# A nanobody against a FecR domain-containing protein

Here is our target, a FecR domain-containing protein from Hyphomicrobiales: MPNRTWITRFVVDRRGFFYAAIGAILPALKIRPASAAEEVGSVQEVKGDAFAEAEGRRRNLQRSAPLFLKDIVATGPDARLVLHLGSATTLQLGSSARLTIDRFLVNVGGDITLQSGPILFDRSEDAAPVDMQFHGSFGLIAVRGTRFFAGPSAGVFGVFVARGAVTVSAAGTEVVVRAGEGTNIPLMGGAPSAPTPWGAERIRNAMQSVQ

And here is our starting binder, a nanobody: QVQLVESGGGLVQAGGSLRLSCAASGRTDSISIMGWYRQAPGKQRELVAAITGSGGIYYGDFVKGRFTISRGNAKNTVYLQMNSLSVEDTAVYYCAAKEGGPRQVKISDESAYDYWGQGTQVTVSS

This is the structural model for those sequences.
């Protein structure tokens, strides 16, 4: 229960003092934040346009650029972006993808809001599993130590598992998707379909969309 | 096997609050869903709330924000905080749990749940 407010609690204390300044005329003293945003990862590779937004400010992403909690990460129409989160997690974004890194703690896990995919998540097999959750209008994807795709596929929102298993929850239904299988969530919303093997062509198209 | 033990039921005045607890024991690491159902006299059993291992939380439509399900630190205990109780909430409340099993489950489908507690009576007086 305390994890959702950890960074906000720290930042709110600082911003509360700015709020109190409304009742007084302050001299031309600029107050800098005492702490930097927490770095959670970096850009491994980028093709095309990719950027991060934080606090209304946009910055272009280049290889080795740092990523911070609460960054909104987005890609352009023909872009590919590969991120490292911590030491053992890789996240690939395809074209016109958008996500927010809401929470991430090394070797524990985190929360990501996925506004749009496609994405490919991969946690190294040699690393201890972590608890990651991906939230969006589609529902919730919960993972531990997996490699999985999520995003547009064959006219729907698809979730495909290459390694491991994920749990997909939407519209009062929960499915467990295992390696070689995928589930479909209608783009207008609804329950995930019973998991079925994806055909080779669909898998190829999904992977090409993020690689 | 899994055993479920409810506690916290009783008599409460309308407008009041109660907190139910359900402790699971036995082989609990395979439990994928825990939740609460209720059955009033002459009515079918219905979902009150459920929480999944993936973090999904579900409520019956009648709850309307009055109840909150949560999980204890050990993840083998769930709680149901019930506020703004009315006479209509009078029922036997059952804890239920689903072991792994089928890879697709509708949360409100009571036949999907493998284990049930004995139930605890909640009586709301006007």
């Amino acid at each position: 229960m305390p994890n959702r407010t950890w960074i906000t609690r720290f930042v709110v204390d600082r911003r509360g003092f700015f709020y109190a300044a409304i009742g007084a005329i302050l001299p031309a003293l600029k107050i800098r934040p005492a702490s930097a945003a927490e770095e959670v990862g970096s850009v491994q590779e980028v093709k095309g346009d990719a950027f991060a937004e934080a606090e209304g400010r946009r910055r272009n992403l280049q290889r080795s650029a740092p990523l911070f909690l609460k960054d909104i990460v987005a890609t352009g129409p023909d872009a590919r972006l590969v991120l490292h989160l911590g030491s053992a997690t890789t996240l690939q974004l395809g074209s016109s993808a958008r996500l927010t890194i809401d929470r991430f703690l090394v070797n524990v896990g985190g929360d990501i809001t996925l506004q749009s995919g496609p994405i490919l998540f991969d946690r190294s097999e040699d690393a201890a599993p972590v608890d990651m959750q991906f939230h969006g209008s589609f529902g919730l994807i919960a993972v531990r130590g997996t490699r999985f795709f999520a995003g547009p596929s064959a006219g729907v929102f698809g979730v495909f598992v290459a390694r491991g298993a994920v749990t997909v929850s939407a519209a009062g239904t929960e499915v467990v998707v295992r390696a070689g299988e995928g589930t479909n969530i209608p783009l207008m919303g609804g329950a995930p379909s019973a998991p079925t093997p994806w055909g080779a062509e669909r898998i190829r198209n999904a992977m090409q969309s993020v690689q | 096997q899994v055993q479920l033990v409810e506690s916290g039921g009783g008599l409460v005045q309308a407008g009041g609050s109660l907190r139910l607890s359900c402790a699971a024991s036995g082989r609990t690491d395979s439990i994928s869903i825990m939740g609460w159902y209720r059955q009033a006299p002459g009515k079918q059993r219905e979902l009150v709330a459920a929480i999944t291992g993936s973090g999904g939380i579900y409520y019956g439509d009648f709850v309307k924000g009055r109840f909150t399900i949560s999980r204890g630190n050990a993840k083998n205990t769930v709680y149901l905080q019930m506020n703004s109780l009315s006479v209509e909430d009078t029922a036997v409340y059952y804890c239920a749990a689903k072991e792994g099993g089928p890879r697709q489950v509708k949360i409100s489908d009571e036949s999907a749940y493998d284990y049930w507690g004995q139930g605890t009576q909640v009586t709301v007086s006007s």

The site consists mostly of strands, including the target's run from T173 to V176, with loop residue G172 just before it. The binder's CDR3 lies along this stretch, with R103, V105 and I107 making backbone-to-backbone hydrogen bonds to target V176, E174 and G172, respectively. From CDR2, T52 and S54 also hydrogen-bond to E174.

Numbering is sequential along each chain, with no antibody scheme. Every structure and binding effect I describe is a computational prediction rather than something measured in a laboratory. Each design makes one edit to the best sequence so far, which I call the template.

## CDR2 and CDR3 around target E174

If we make S54F in CDR2, the binder is predicted to bind the target less well. The serine rests against target T167, hydrogen-bonds to S169 and E174, and makes a backbone hydrogen bond to Q133. The variant has no reliable pose, perhaps because a bulky ring cannot stand in for a small hydroxyl among polar neighbours.

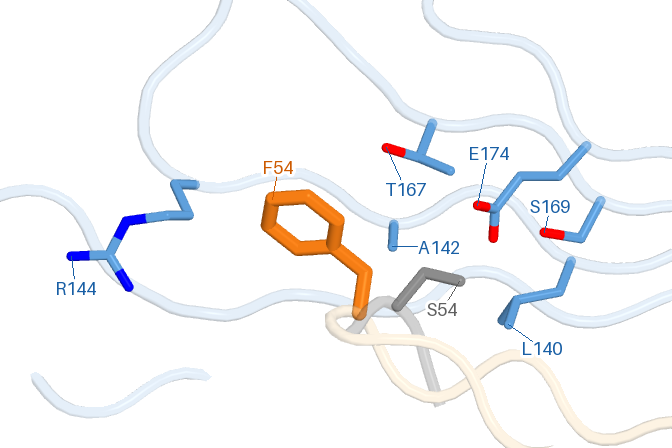
S54F near target T167, S169 and E174, with the old side chain gray, the new one orange and target residues blue. These views use one predicted model apiece and draw its polar contacts as dashes; the text goes by what most predictions agree on, which may be fewer bonds.

T52R appears detrimental to predicted binding. The threonine both touches and hydrogen-bonds to target E174. Arginine might seem a natural partner for a glutamate, but the binder can no longer be placed with confidence. I suspect it is too long for a partner so close.

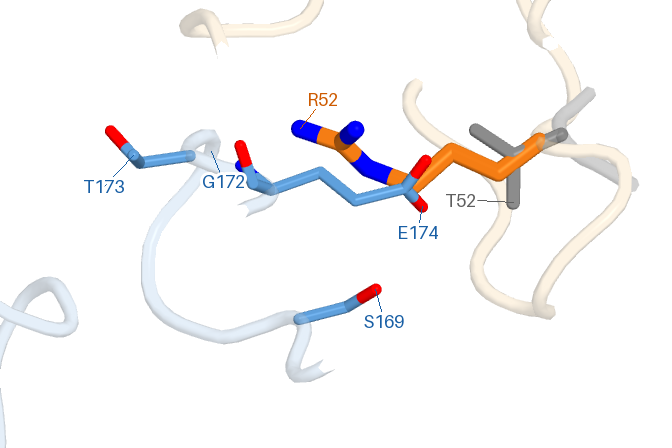
T52R laid onto the template's pose, near target S169, T173 and E174.

With V105W in CDR3, the modelled complex seems more loosely bound. The valine pairs with target E174 through the backbone. Tryptophan could do so in principle, yet no dependable pose emerges, so its bulk may disturb the pairing.

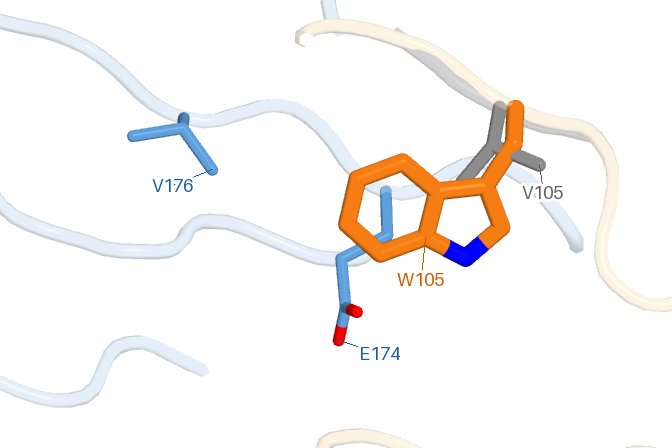
V105W with target E174 and V176.

The Y58R variant is predicted to be a weaker binder than the template. This CDR2 tyrosine lies against target G172. With a flexible, charged arginine there, the pose is uncertain, and the contacts offer no clear cause.

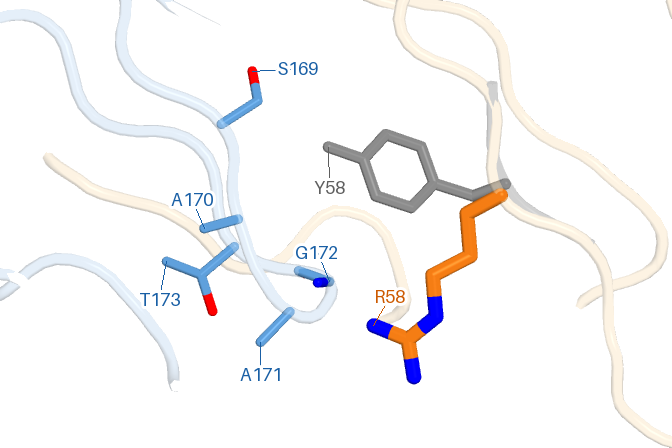
Y58R laid onto the template's pose, beside target residues S169 to T173.

Carrying G56M, the binder is about unchanged in computed binding. The glycine only grazes target L140, whereas methionine settles against L140 and S169. But the pose shifts: binder S54 loses its backbone bond to target Q133, and binder I107 stops resting on G172. Gains and losses may cancel, and we keep the template.

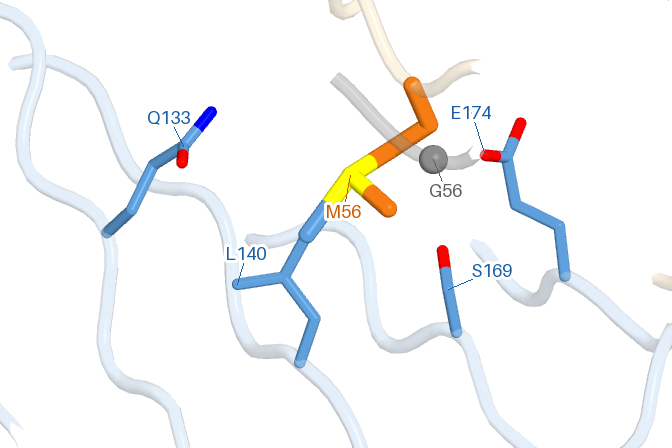
G56M among target Q133, L140, S169 and E174.

## CDR3 along the target strand

If we make R103Y, we expect poorer binding. The arginine pairs its backbone with target V176, leans on V176 and R178, and forms a salt bridge with E181, despite the positive charge of R178 nearby. Tyrosine gives no trustworthy pose, plausibly because it cannot supply that salt bridge.

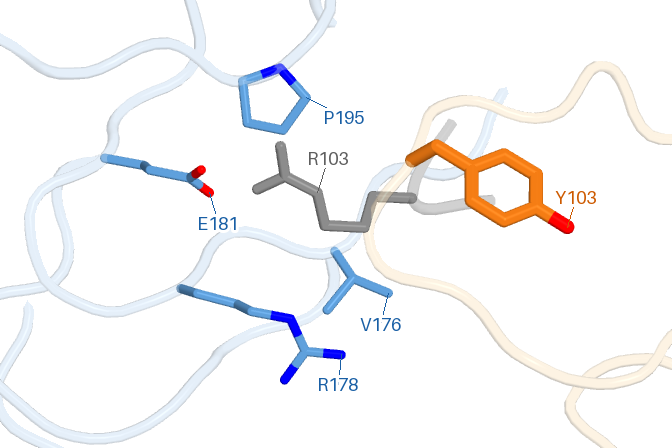
R103Y with target V176, R178 and E181.

Next door, Q104E appears to harm modelled binding. The glutamine sits against target T173, V175 and A194 and hydrogen-bonds to the backbone of P192. Glutamate has nearly the same shape, but it cannot donate that bond and brings a charge into fairly nonpolar surroundings. That may be why its pose is unresolved.

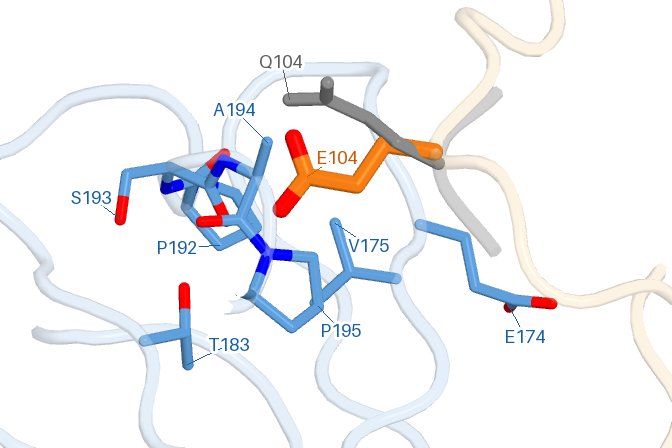
Q104E laid onto the template's pose, near target V175, P192 and A194.

With V105R, the complex is predicted to be more loosely bound. Where valine had its backbone bond to target E174, arginine leaves us without a convincing pose. Tryptophan fared similarly, which suggests that this position prefers a compact residue suited to strand geometry.

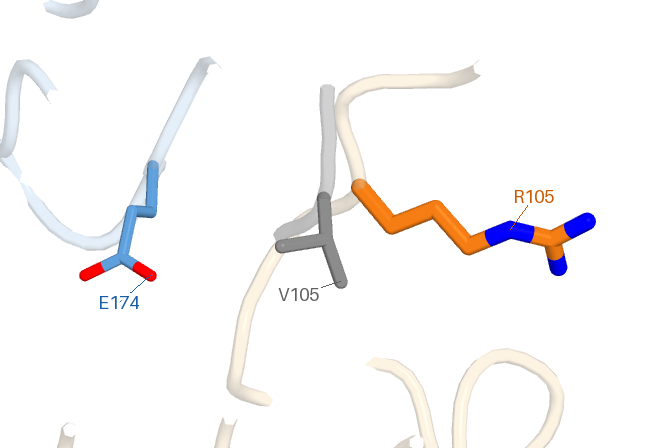
V105R laid onto the template's pose, beside target E174.

## CDR1 and CDR2 near target S169 and E174

The S32Y variant is a stronger predicted binder than the template. This CDR1 serine has no lasting contact with the target, while tyrosine reaches far enough to hydrogen-bond to E174. Binder Y58 gains a bond to E174 too. In exchange, binder R103 stops leaning on target V176, and binder Q104 loses its bond to the P192 backbone. The added bonding around the glutamate probably outweighs those losses, and S32Y joins the template.

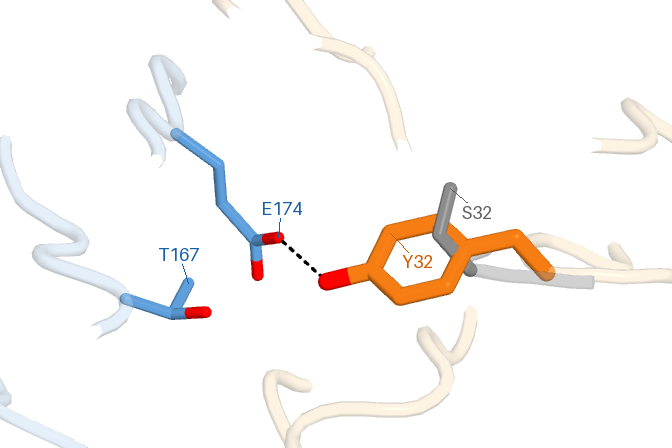
S32Y with target T167 and E174.

Carrying Y58S, the binder is improved in computed binding. In the current template, the tyrosine hydrogen-bonds to target S169 and E174 and lies against G172; serine merely brushes G172. So the contacts do not explain the gain. We carry Y58S forward.

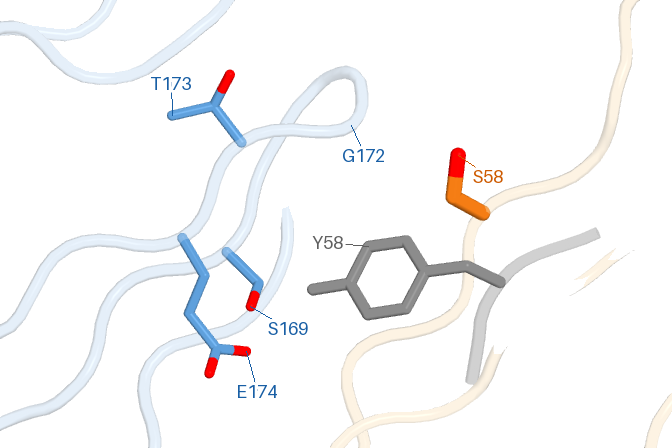
Y58S near target S169, G172 and E174.

If we now make G56K, the binder is expected to bind far worse. The glycine lightly touches target L140, S169 and E174, and with lysine there is no reliable pose. Methionine was tolerated on an earlier template, so length alone is an unconvincing reason. A charge beside the nonpolar L140 may contribute.

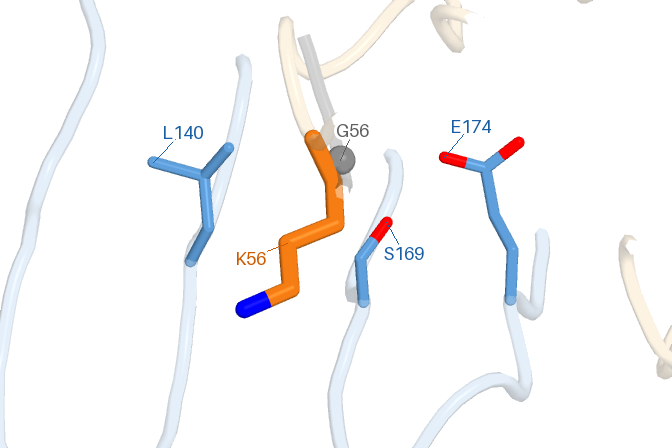
G56K with target L140, S169 and E174.

## The side chains of CDR3

R103V appears severely detrimental to predicted binding. Valine keeps the backbone pairing with target V176. It loses the arginine's further hydrogen bond to that backbone, its contact with R178 and its salt bridge to E181. Taken with R103Y, this suggests that the arginine side chain itself matters.

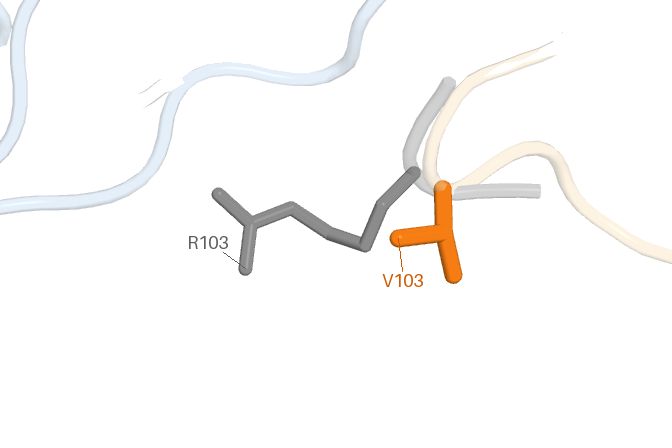
R103V with the old binder laid onto the new pose, and no target residue near enough to be drawn.

With K106Y, the modelled complex seems much more loosely bound. The lysine only skims target G172 and T173, yet the tyrosine variant cannot be confidently positioned. Such faint contacts do not account for so large a loss.

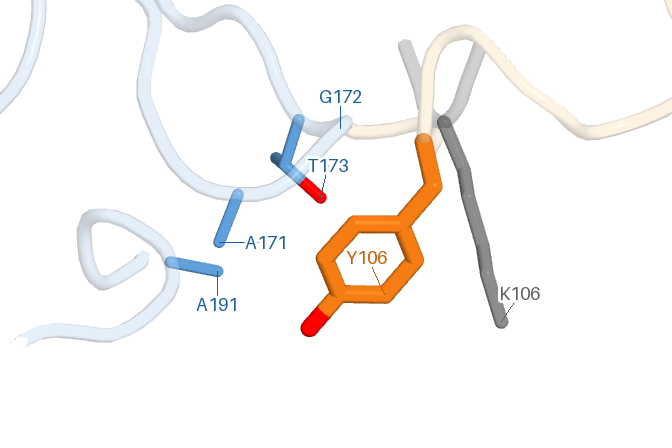
K106Y laid onto the template's pose, near target G172, T173 and A191.

The G101R variant is computed to bind more strongly than the template. The glycine makes no persistent target contact, whereas arginine hydrogen-bonds to target T167 and lies against V176. Its long aliphatic stem and polar tip seem well matched to a valine and a threonine lying close together. G101R enters the template.

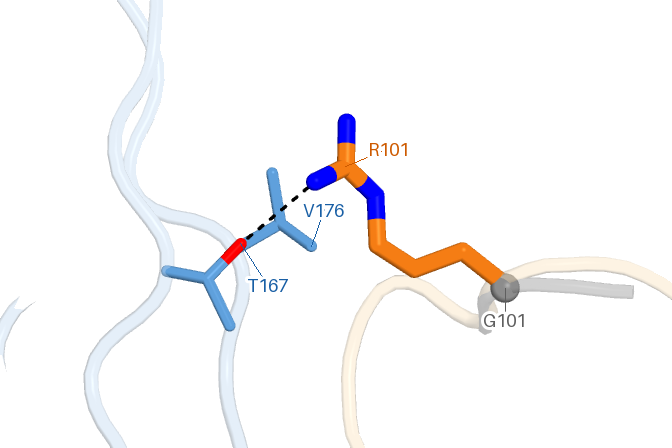
G101R with target T167 and V176.

## Around target T167 and the G172 loop

Carrying S54L, the binder is impaired in predicted binding. Leucine still touches target T167 and adds A142, but the hydrogen bonds to Q133 and E174 are gone. As with phenylalanine, nonpolar bulk looks like a poor exchange for the serine's polar contacts.

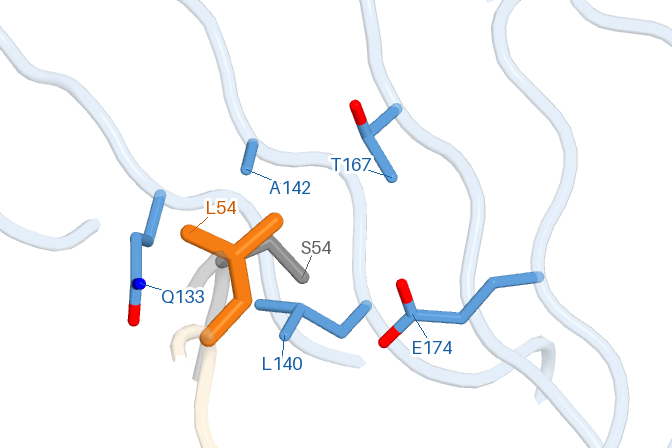
S54L among target Q133, A142, T167 and E174.

If we make K106W, predicted binding is far worse. In place of the lysine's glancing contacts, tryptophan presses against target T173 and A191, and binder V105 gains packing against E174. These added contacts leave the loss unexplained, though both aromatic residues tried here fare badly.

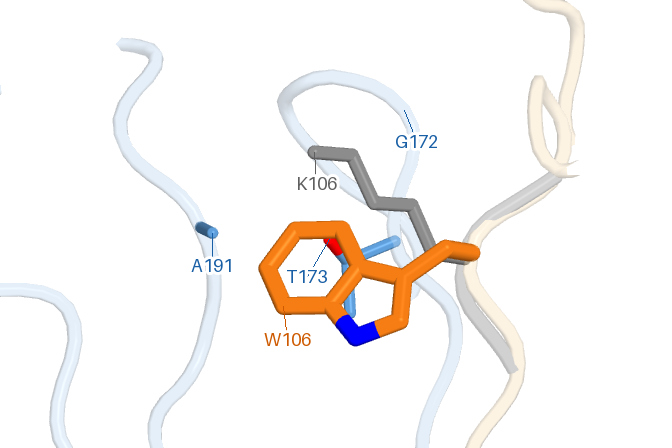
K106W with target G172, T173 and A191.

I107L appears beneficial to modelled binding. Leucine keeps the backbone bond to target G172 and gives up the isoleucine's packing there. Moving the side-chain branch away from the backbone might ease the loop's fit, but the contacts do not establish that. The template takes on I107L.

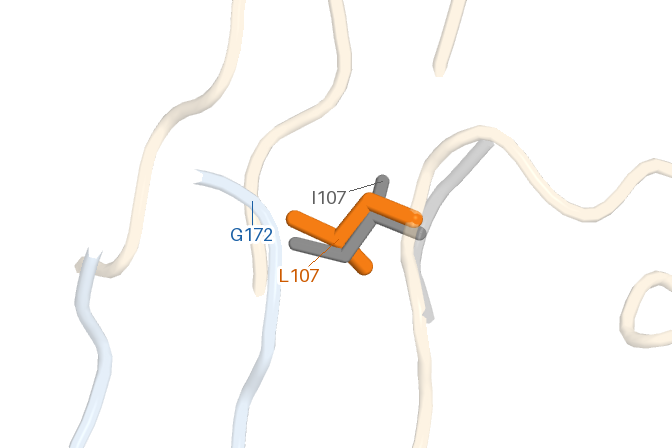
I107L beside target G172.

With G56L, the computed complex seems less tightly bound. Where glycine scarcely met the target, leucine rests on S169, T173 and E174. Meanwhile, binder S54 loses its backbone bond to target Q133 and its contact with T167. Methionine also cost that Q133 bond, so a side chain here may displace the nearby serine. We keep the glycine.

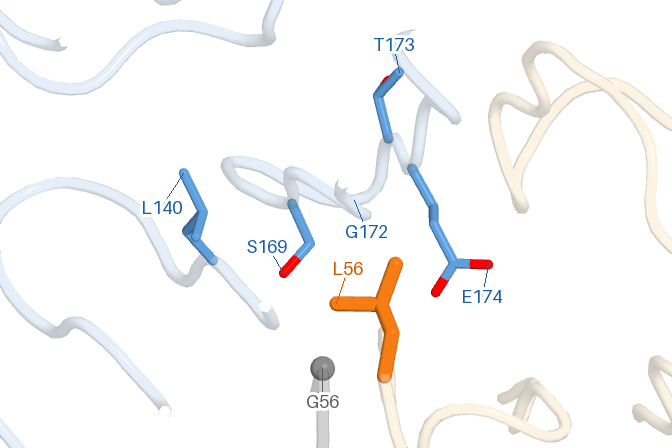
G56L near target S169, T173 and E174.

## What this target wants

The best design overall carries S32Y, Y58S, G101R and I107L. It is predicted to bind far better than the start, and its interface is modelled with confidence.

Here is its sequence: QVQLVESGGGLVQAGGSLRLSCAASGRTDSIYIMGWYRQAPGKQRELVAAITGSGGISYGDFVKGRFTISRGNAKNTVYLQMNSLSVEDTAVYYCAAKEGRPRQVKLSDESAYDYWGQGTQVTVSS

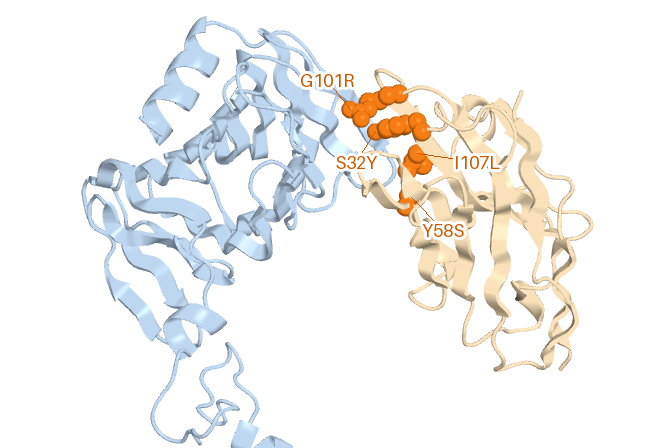
The whole final complex, with the target pale blue, the binder pale orange and the side chains that differ from the start as orange spheres.

The predictions favor a CDR3 that pairs its backbone with target V176, E174 and G172 through binder positions 103, 105 and 107. Along that loop, they prefer arginine at 103 to reach target E181, neutral glutamine at 104 against V175 and A194, compact valine at 105 and leucine at 107. Arginine at binder position 101 adds contacts with target T167 and V176.

Around target E174, they favor hydroxyl-bearing side chains: binder Y32 for reach, with T52 and S54 close in. At binder position 58, serine is preferred to tyrosine, and nothing tried at 56 improves on glycine.

They disfavor nonpolar bulk at binder position 54, arginine at 52 or 58, lysine or leucine at 56, loss of the arginine at 103, a negative charge at 104, large residues at 105 and aromatics in place of K106. On this surface, extra contact alone does not ensure better predicted binding, so check what each edit does to the backbone pairing and to the polar bonds around it.